Biochemist: The target is a DUF4365 domain-containing protein from Actinomycetes.

Target sequence: MTVADGSPKQKERFSRAWLIAAAAAADFTYEIVTDDERGVDMTVNNGLHGIDFQLKATSKPEIQAGHLVHDLDVRTYDLLRSPLRSAYGVLAVVIVGDDTDTWHQMDADGTHLARSAYFLPLIGMPPTANESTVRLKVPLTNLLTPTAMRMLMDSQAARWSS

Starting minibinder sequence: NLSDIEVEKLVRETEEAIAETLKKAQTANRSDRYRLFQILFYRKLYIKALRAGDDETARELKDIIKRAVRKFERRQQ

Backbone model:
Amino acid sequence: MTVADGSPKQKERFSRAWLIAAAAAADFTYEIVTDDERGVDMTVNNGLHGIDFQLKATSKPEIQAGHLVHDLDVRTYDLLRSPLRSAYGVLAVVIVGDDTDTWHQMDADGTHLARSAYFLPLIGMPPTANESTVRLKVPLTNLLTPTAMRMLMDSQAARWSS
Amino acid sequence: NLSDIEVEKLVRETEEAIAETLKKAQTANRSDRYRLFQILFYRKLYIKALRAGDDETARELKDIIKRAVRKFERRQQ
């Protein structure tokens, strides 16, 4: 038997596809951010409001006490937490399997995109004294589903209702 | 530091710009509407900063709005 873990770039491409599928199911459109140096990999929007995602993919999640641990660089953290954003800044972590053959299982009855994704809203989080990275703890109860995306979009809309 | 009169003038001008931008958004396609709404969002933040006397944030937002409007206009060409 051969176990083939995905390369970093393959994981990145799959995580974008994963998020696009979830966004489509929520009836949102998306844009891949290629020339934005503001720490955003992808945006989704409903034609009025938006969510700005920093996207991480991993086959080796670190879990501590019901939280997924992720070290985010301070510059990206400060950009996404800013209250001056016009869209909701969110970290999304997509967990993939350590065998690429398990990522997308397809047959005549349907498809399954493994495994799951979790989110952490960053908008409004406090500043850090750290120089390089911030250790973030993403609750495993923050499962990123189309329903969760709608909830995040509603949270963004609420920032603008008086 | 801006005087109360100067602040009210800038707020009124920004409110007019908001109304114009909303009008554009009513007939825009979905992608353009989203981009116009982002500009609207920045204009509302600008008014908040002006009323709070936060001149540094107001200056930053003025620059952000200027860049966002120019970027939107380039996309229309």

Every structure and binding outcome we discuss is computed, not measured.

Does changing the binder's leucine 61 to methionine make it bind more tightly or more loosely?

Structural biologist: Far more loosely, by prediction, so the starting design stays. Leu61, on the binder's third helix, rests against the target's Leu84, whereas the mutant cannot be placed reliably on the target. Methionine is also hydrophobic, which suggests that leucine's compact, branched shape matters here.

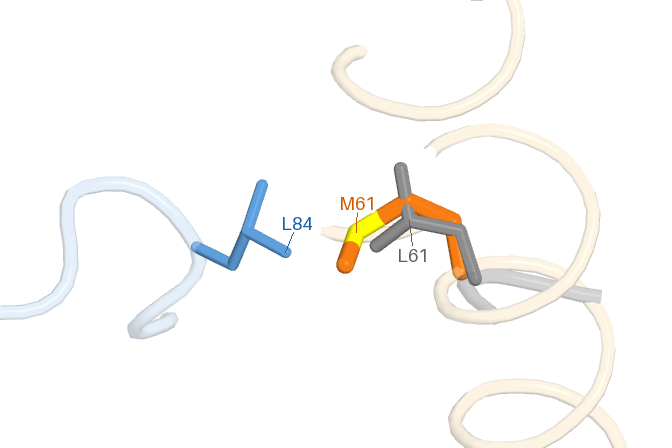
Leucine 61 to methionine, laid onto the earlier pose beside target Leu84, with the old side chain gray, the new one orange and the target blue. These views use one predicted model apiece and draw its polar contacts as dashes; the discussion ignores those that don't recur across predictions.

Biochemist: Does binding rise after mutating phenylalanine 37 to tyrosine?

Structural biologist: Yes, predicted binding rises, and this becomes the best design so far. Phe37, on the binder's second helix, touches target Leu48. Tyrosine keeps that contact and also reaches target Trp160, although binder Lys44 loses its hydrogen bond to the Trp160 backbone. Bridging the two hydrophobic side chains probably outweighs that loss.

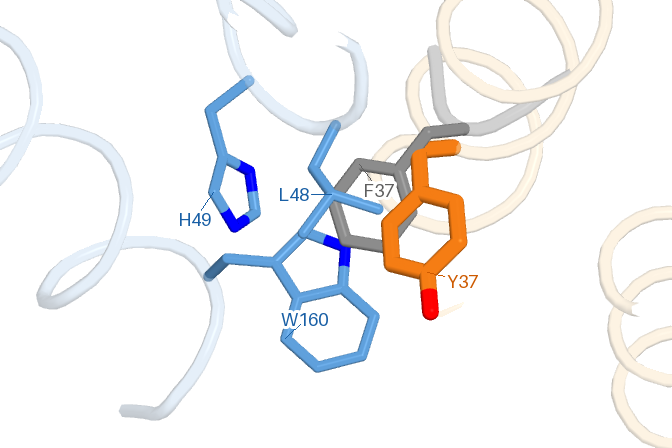
Phenylalanine 37 to tyrosine, with target Leu48, His49 and Trp160.

Biochemist: Which way does affinity move with isoleucine 5 to alanine?

Structural biologist: Predicted affinity stays about where it is, and the mutation is not kept. Neither side chain makes lasting contact with the target from this spot on the binder's first helix, which may be why the smaller one is tolerated.

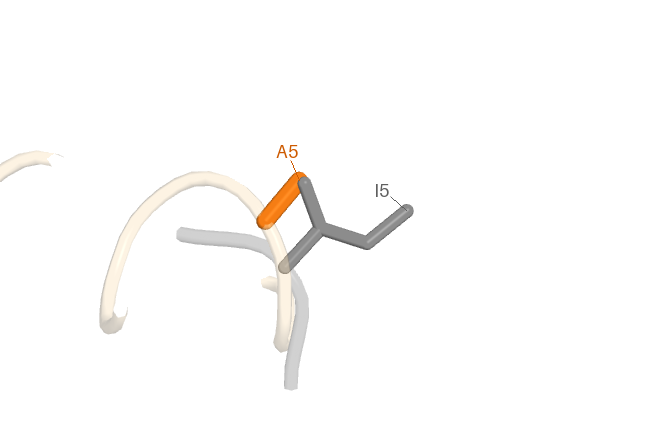
Isoleucine 5 to alanine, with no target residue near enough to draw.

Biochemist: What does arginine 33 to glycine do to affinity?

Structural biologist: It lowers predicted affinity sharply, so arginine stays. From the binder's second helix, Arg33 hydrogen-bonds to the backbone of target Gly47 and lies against Leu48 in the same loop. The mutant has no dependable binding mode. Glycine removes the side chain behind those contacts and may also loosen the helix.

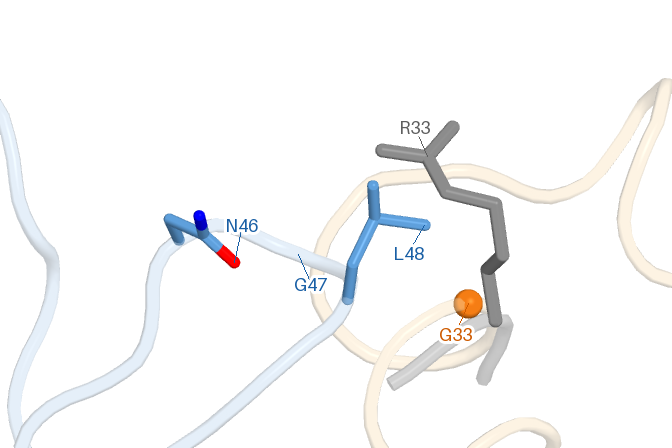
Arginine 33 to glycine, with target Asn46, Gly47 and Leu48.

Biochemist: What happens when arginine 30 to threonine is introduced?

Structural biologist: Modelled affinity falls steeply, and the mutant is dropped. Arg30, early in the binder's second helix, lies along target Thr29, Asn46 and Gly47. With threonine, the binder's placement becomes uncertain. Lost contacts need not be the cause: threonine branches next to the backbone, which may suit this helical position poorly.

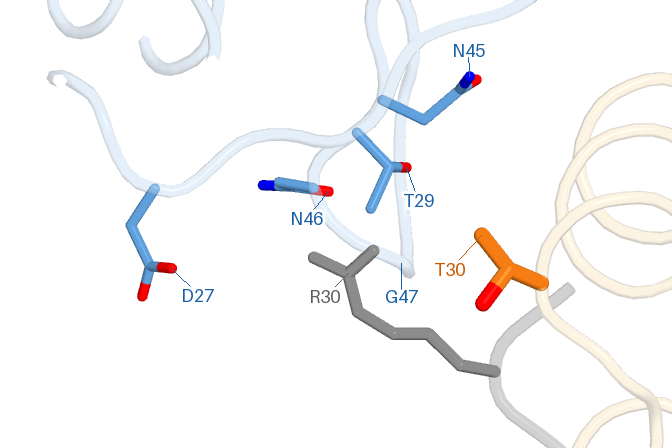
Arginine 30 to threonine, with target Asp27, Thr29 and Asn45 through Gly47.

Biochemist: How does leucine 61 to tryptophan compare with the best design so far?

Structural biologist: It is predicted to underperform by a wide margin, so leucine remains. The fit against target Leu84 gives way to a complex with no trustworthy arrangement. The large indole ring may not fit, and as with methionine, being hydrophobic seems insufficient.

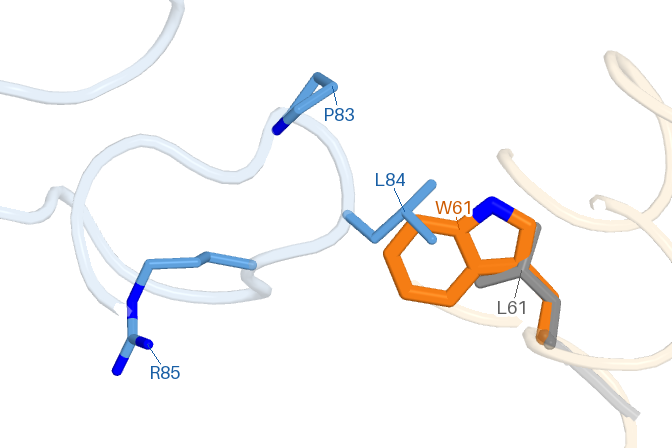
Leucine 61 to tryptophan, laid onto the earlier pose, with target Pro83, Leu84 and Arg85.

Biochemist: Is binding tighter or looser with isoleucine 64 to arginine?

Structural biologist: Tighter, in the prediction, and Arg64 joins Tyr37 in the best design so far. Ile64, on the binder's third helix, has no persistent target contact. Arginine lies against target Leu84 and hydrogen-bonds to its backbone. A long side chain with a donor tip plausibly suits this loop, where backbone carbonyls can be free. Binder Arg75 also gains a salt bridge to target Glu31.

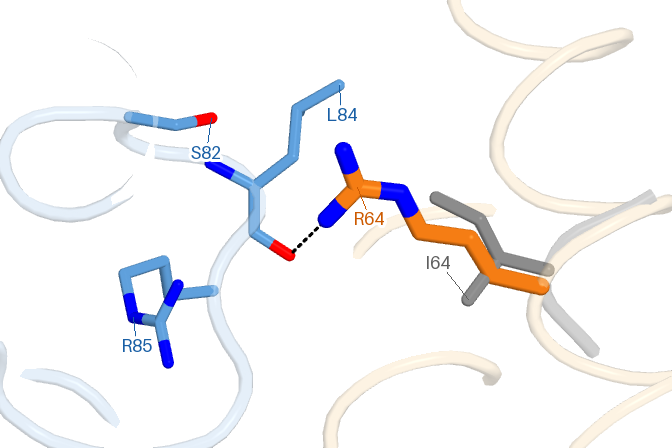
Isoleucine 64 to arginine, with target Ser82, Leu84 and Arg85.

Biochemist: Does binding rise after tyrosine 34 to asparagine?

Structural biologist: No, computed binding falls a long way, and tyrosine is retained. Tyr34, on the binder's second helix, nestles against target Asn45, Gly47, His49 and Gly50, and its backbone hydrogen-bonds to that of Gly47. No convincing complex emerges for the mutant. Asparagine could still offer the backbone bond, so the broad aromatic surface is probably what is missed.

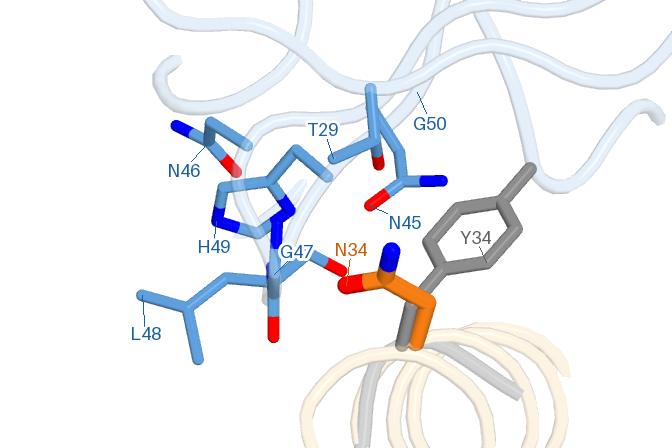
Tyrosine 34 to asparagine, laid onto the earlier pose, with target Thr29 and Asn45 through Gly50.

Biochemist: In which direction does arginine 75 to glutamine move affinity?

Structural biologist: Neither way to speak of, in the model, so Arg75 stays. Its salt bridge from the binder's third helix to target Glu31 disappears, and glutamine finds no regular partner, while binder Arg30 picks up contact with target Asn46. The bridge seems dispensable, which suggests that Arg64 helps mainly through its own contacts.

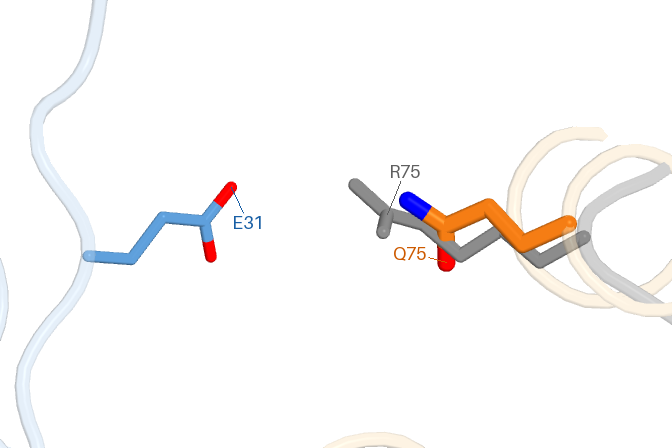
Arginine 75 to glutamine, with target Glu31.

Biochemist: What does phenylalanine 41 to tyrosine do to affinity?

Structural biologist: It greatly lowers the expected affinity and is not carried forward. Phe41, on the binder's second helix, sits among target Arg85, Ser86, Arg159 and Trp160, between a loop and a helix. The mutant cannot be positioned with confidence. Its hydroxyl may lack room or a hydrogen-bond partner there, even though the same substitution helps at binder position 37.

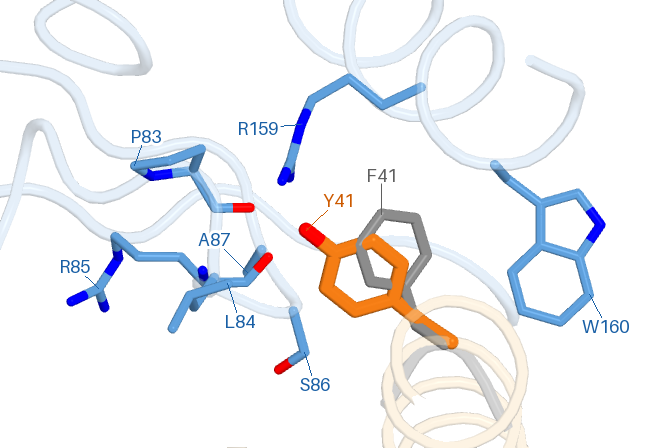
Phenylalanine 41 to tyrosine, laid onto the earlier pose, with target Pro83 through Ala87, Arg159 and Trp160.

Biochemist: What happens to affinity with arginine 30 to serine?

Structural biologist: Predicted affinity holds steady, and the best design so far is unchanged. Here binder Arg30 hydrogen-bonds to the backbone of target Asp27 and touches Gly47. Serine only grazes Gly47, and the bridge from binder Arg75 to target Glu31 goes too. Arginine's contacts thus look optional, and threonine's shape the likelier problem, although that mutant also lacks Arg64, so the comparison is imperfect.

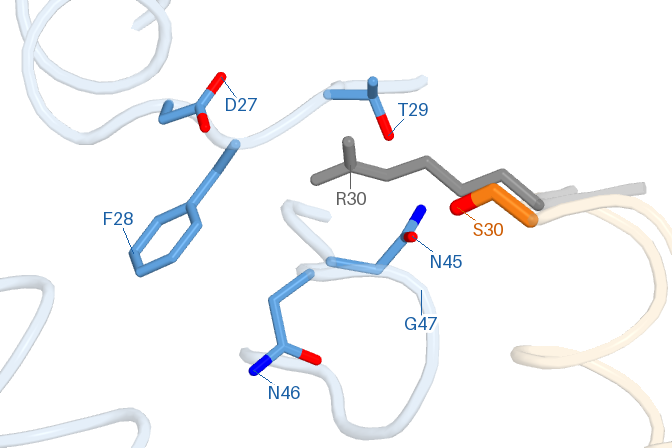
Arginine 30 to serine, with target Asp27 through Thr29 and Asn45 through Gly47.

Biochemist: How does leucine 61 to arginine fare against the best design so far?

Structural biologist: It is expected to do far worse and is set aside. Leucine's contact with target Leu84 is replaced by no reliable interface at all. Charge may be unwelcome at this hydrophobic contact, but alongside methionine and tryptophan, the simplest reading is a need for leucine's size and shape.

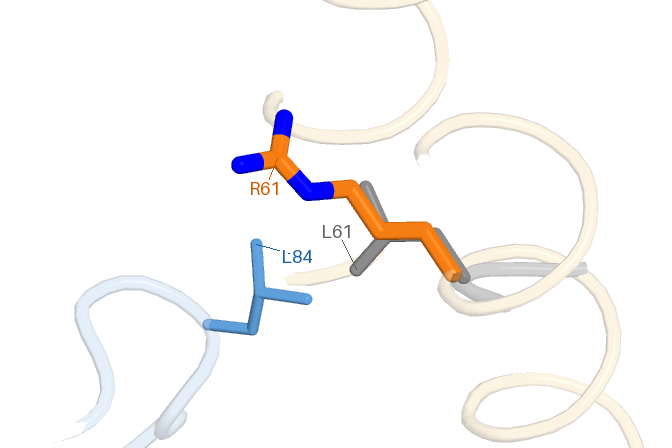
Leucine 61 to arginine, laid onto the earlier pose, with target Leu84.

Biochemist: Does the lysine 44 to tryptophan mutant bind more tightly or more loosely?

Structural biologist: Much more loosely, as modelled, so lysine is kept. Lys44, on the binder's second helix, leans against target Trp160, while the mutant has no well-defined place on the target. A slender, flexible chain can lie along an indole ring, whereas another bulky ring may crowd the site.

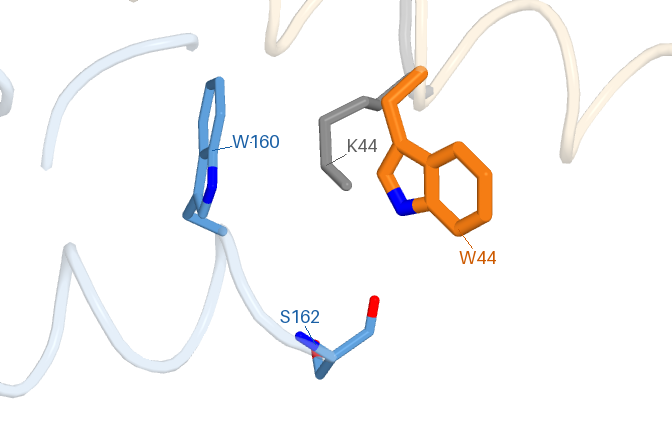
Lysine 44 to tryptophan, laid onto the earlier pose, with target Trp160 and Ser162.

Biochemist: Does binding go up after lysine 23 to serine?

Structural biologist: No, predicted binding stays flat, and the mutation is left out. Neither residue consistently reaches the target from the binder's first helix. Binder Arg30 gains contact with target Asn46, with no evident benefit.

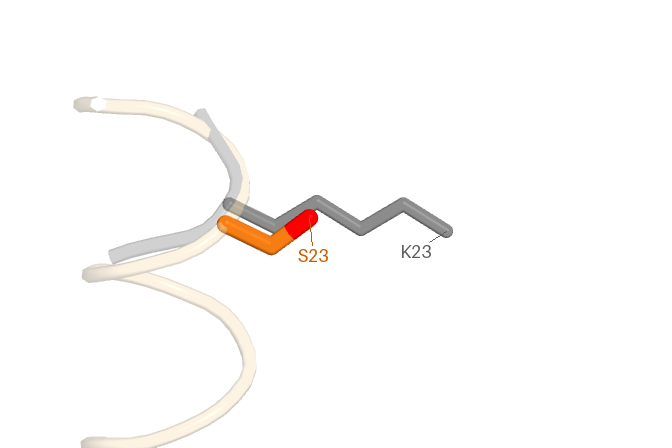
Lysine 23 to serine, with no target residue close enough to show.

Biochemist: Where does affinity go with arginine 33 to leucine?

Structural biologist: Steeply downward, by prediction, so Arg33 stays. Arginine bonds to the backbone of target Gly47 and touches both Gly47 and Leu48, but the mutant yields no credible complex. Leucine favors helices and offers hydrophobic surface, yet fares badly like glycine. That points to arginine's reach and hydrogen bond as what both lack.

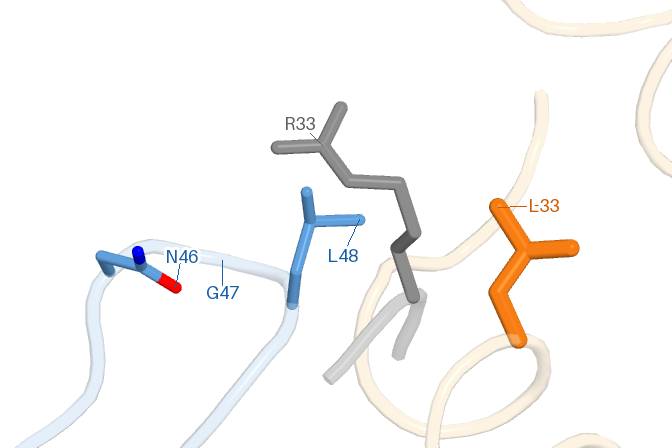
Arginine 33 to leucine, laid onto the earlier pose, with target Asn46, Gly47 and Leu48.

Biochemist: What does leucine 40 to alanine do to affinity?

Structural biologist: It raises predicted affinity, and the mutation is kept. Both residues touch target Trp160 from the binder's second helix, but with alanine, Leu22 on the first helix reaches that ring as well. The smaller side chain may let the tryptophan settle more closely against both helices.

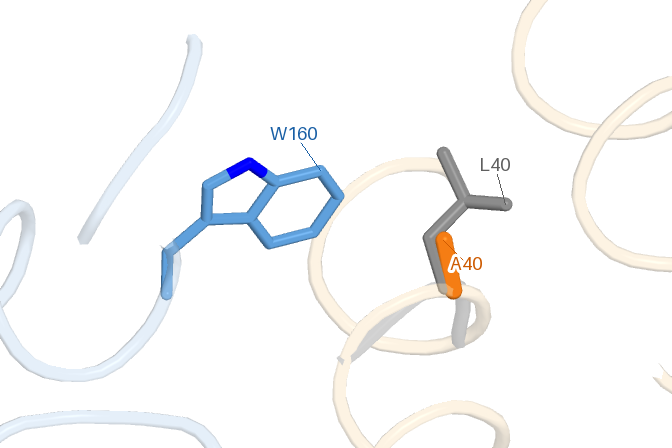
Leucine 40 to alanine, with target Trp160.

Biochemist: Which design is best overall?

Structural biologist: The one combining phenylalanine 37 to tyrosine, isoleucine 64 to arginine and leucine 40 to alanine. It is predicted to bind far better than the starting design, with a confidently modelled interface.

Final sequence: NLSDIEVEKLVRETEEAIAETLKKAQTANRSDRYRLYQIAFYRKLYIKALRAGDDETARELKDRIKRAVRKFERRQQ

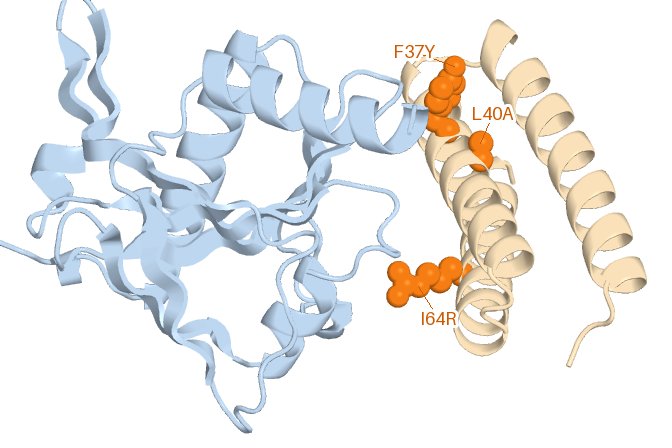
The whole final complex, with the target pale blue, the binder pale orange and its changed side chains, Tyr37, Ala40 and Arg64, as orange spheres.

Biochemist: So what does this target want from a binder?

Structural biologist: The predictions favor an interface carried by the binder's second helix and supported by its third. At the target loop around Gly47, they favor arginine at binder position 33 to bond with the backbone, and tyrosine's broad ring at 34.

Around target Trp160, they favor tyrosine at binder position 37, a small alanine at 40, phenylalanine at 41 and a slender lysine at 44. At target Leu84, they favor leucine at binder position 61, with arginine at 64 reaching the loop backbone.

Binder positions 5, 23 and 75 tolerate the substitutions tried, and 30 accepts serine in a design carrying Arg64. The predictions argue against threonine at 30, losing the hydrogen-bonding side chain at 33 or the ring at 34, adding a hydroxyl at 41 or a bulky ring at 44, and replacing leucine at 61, even with something as similar as methionine.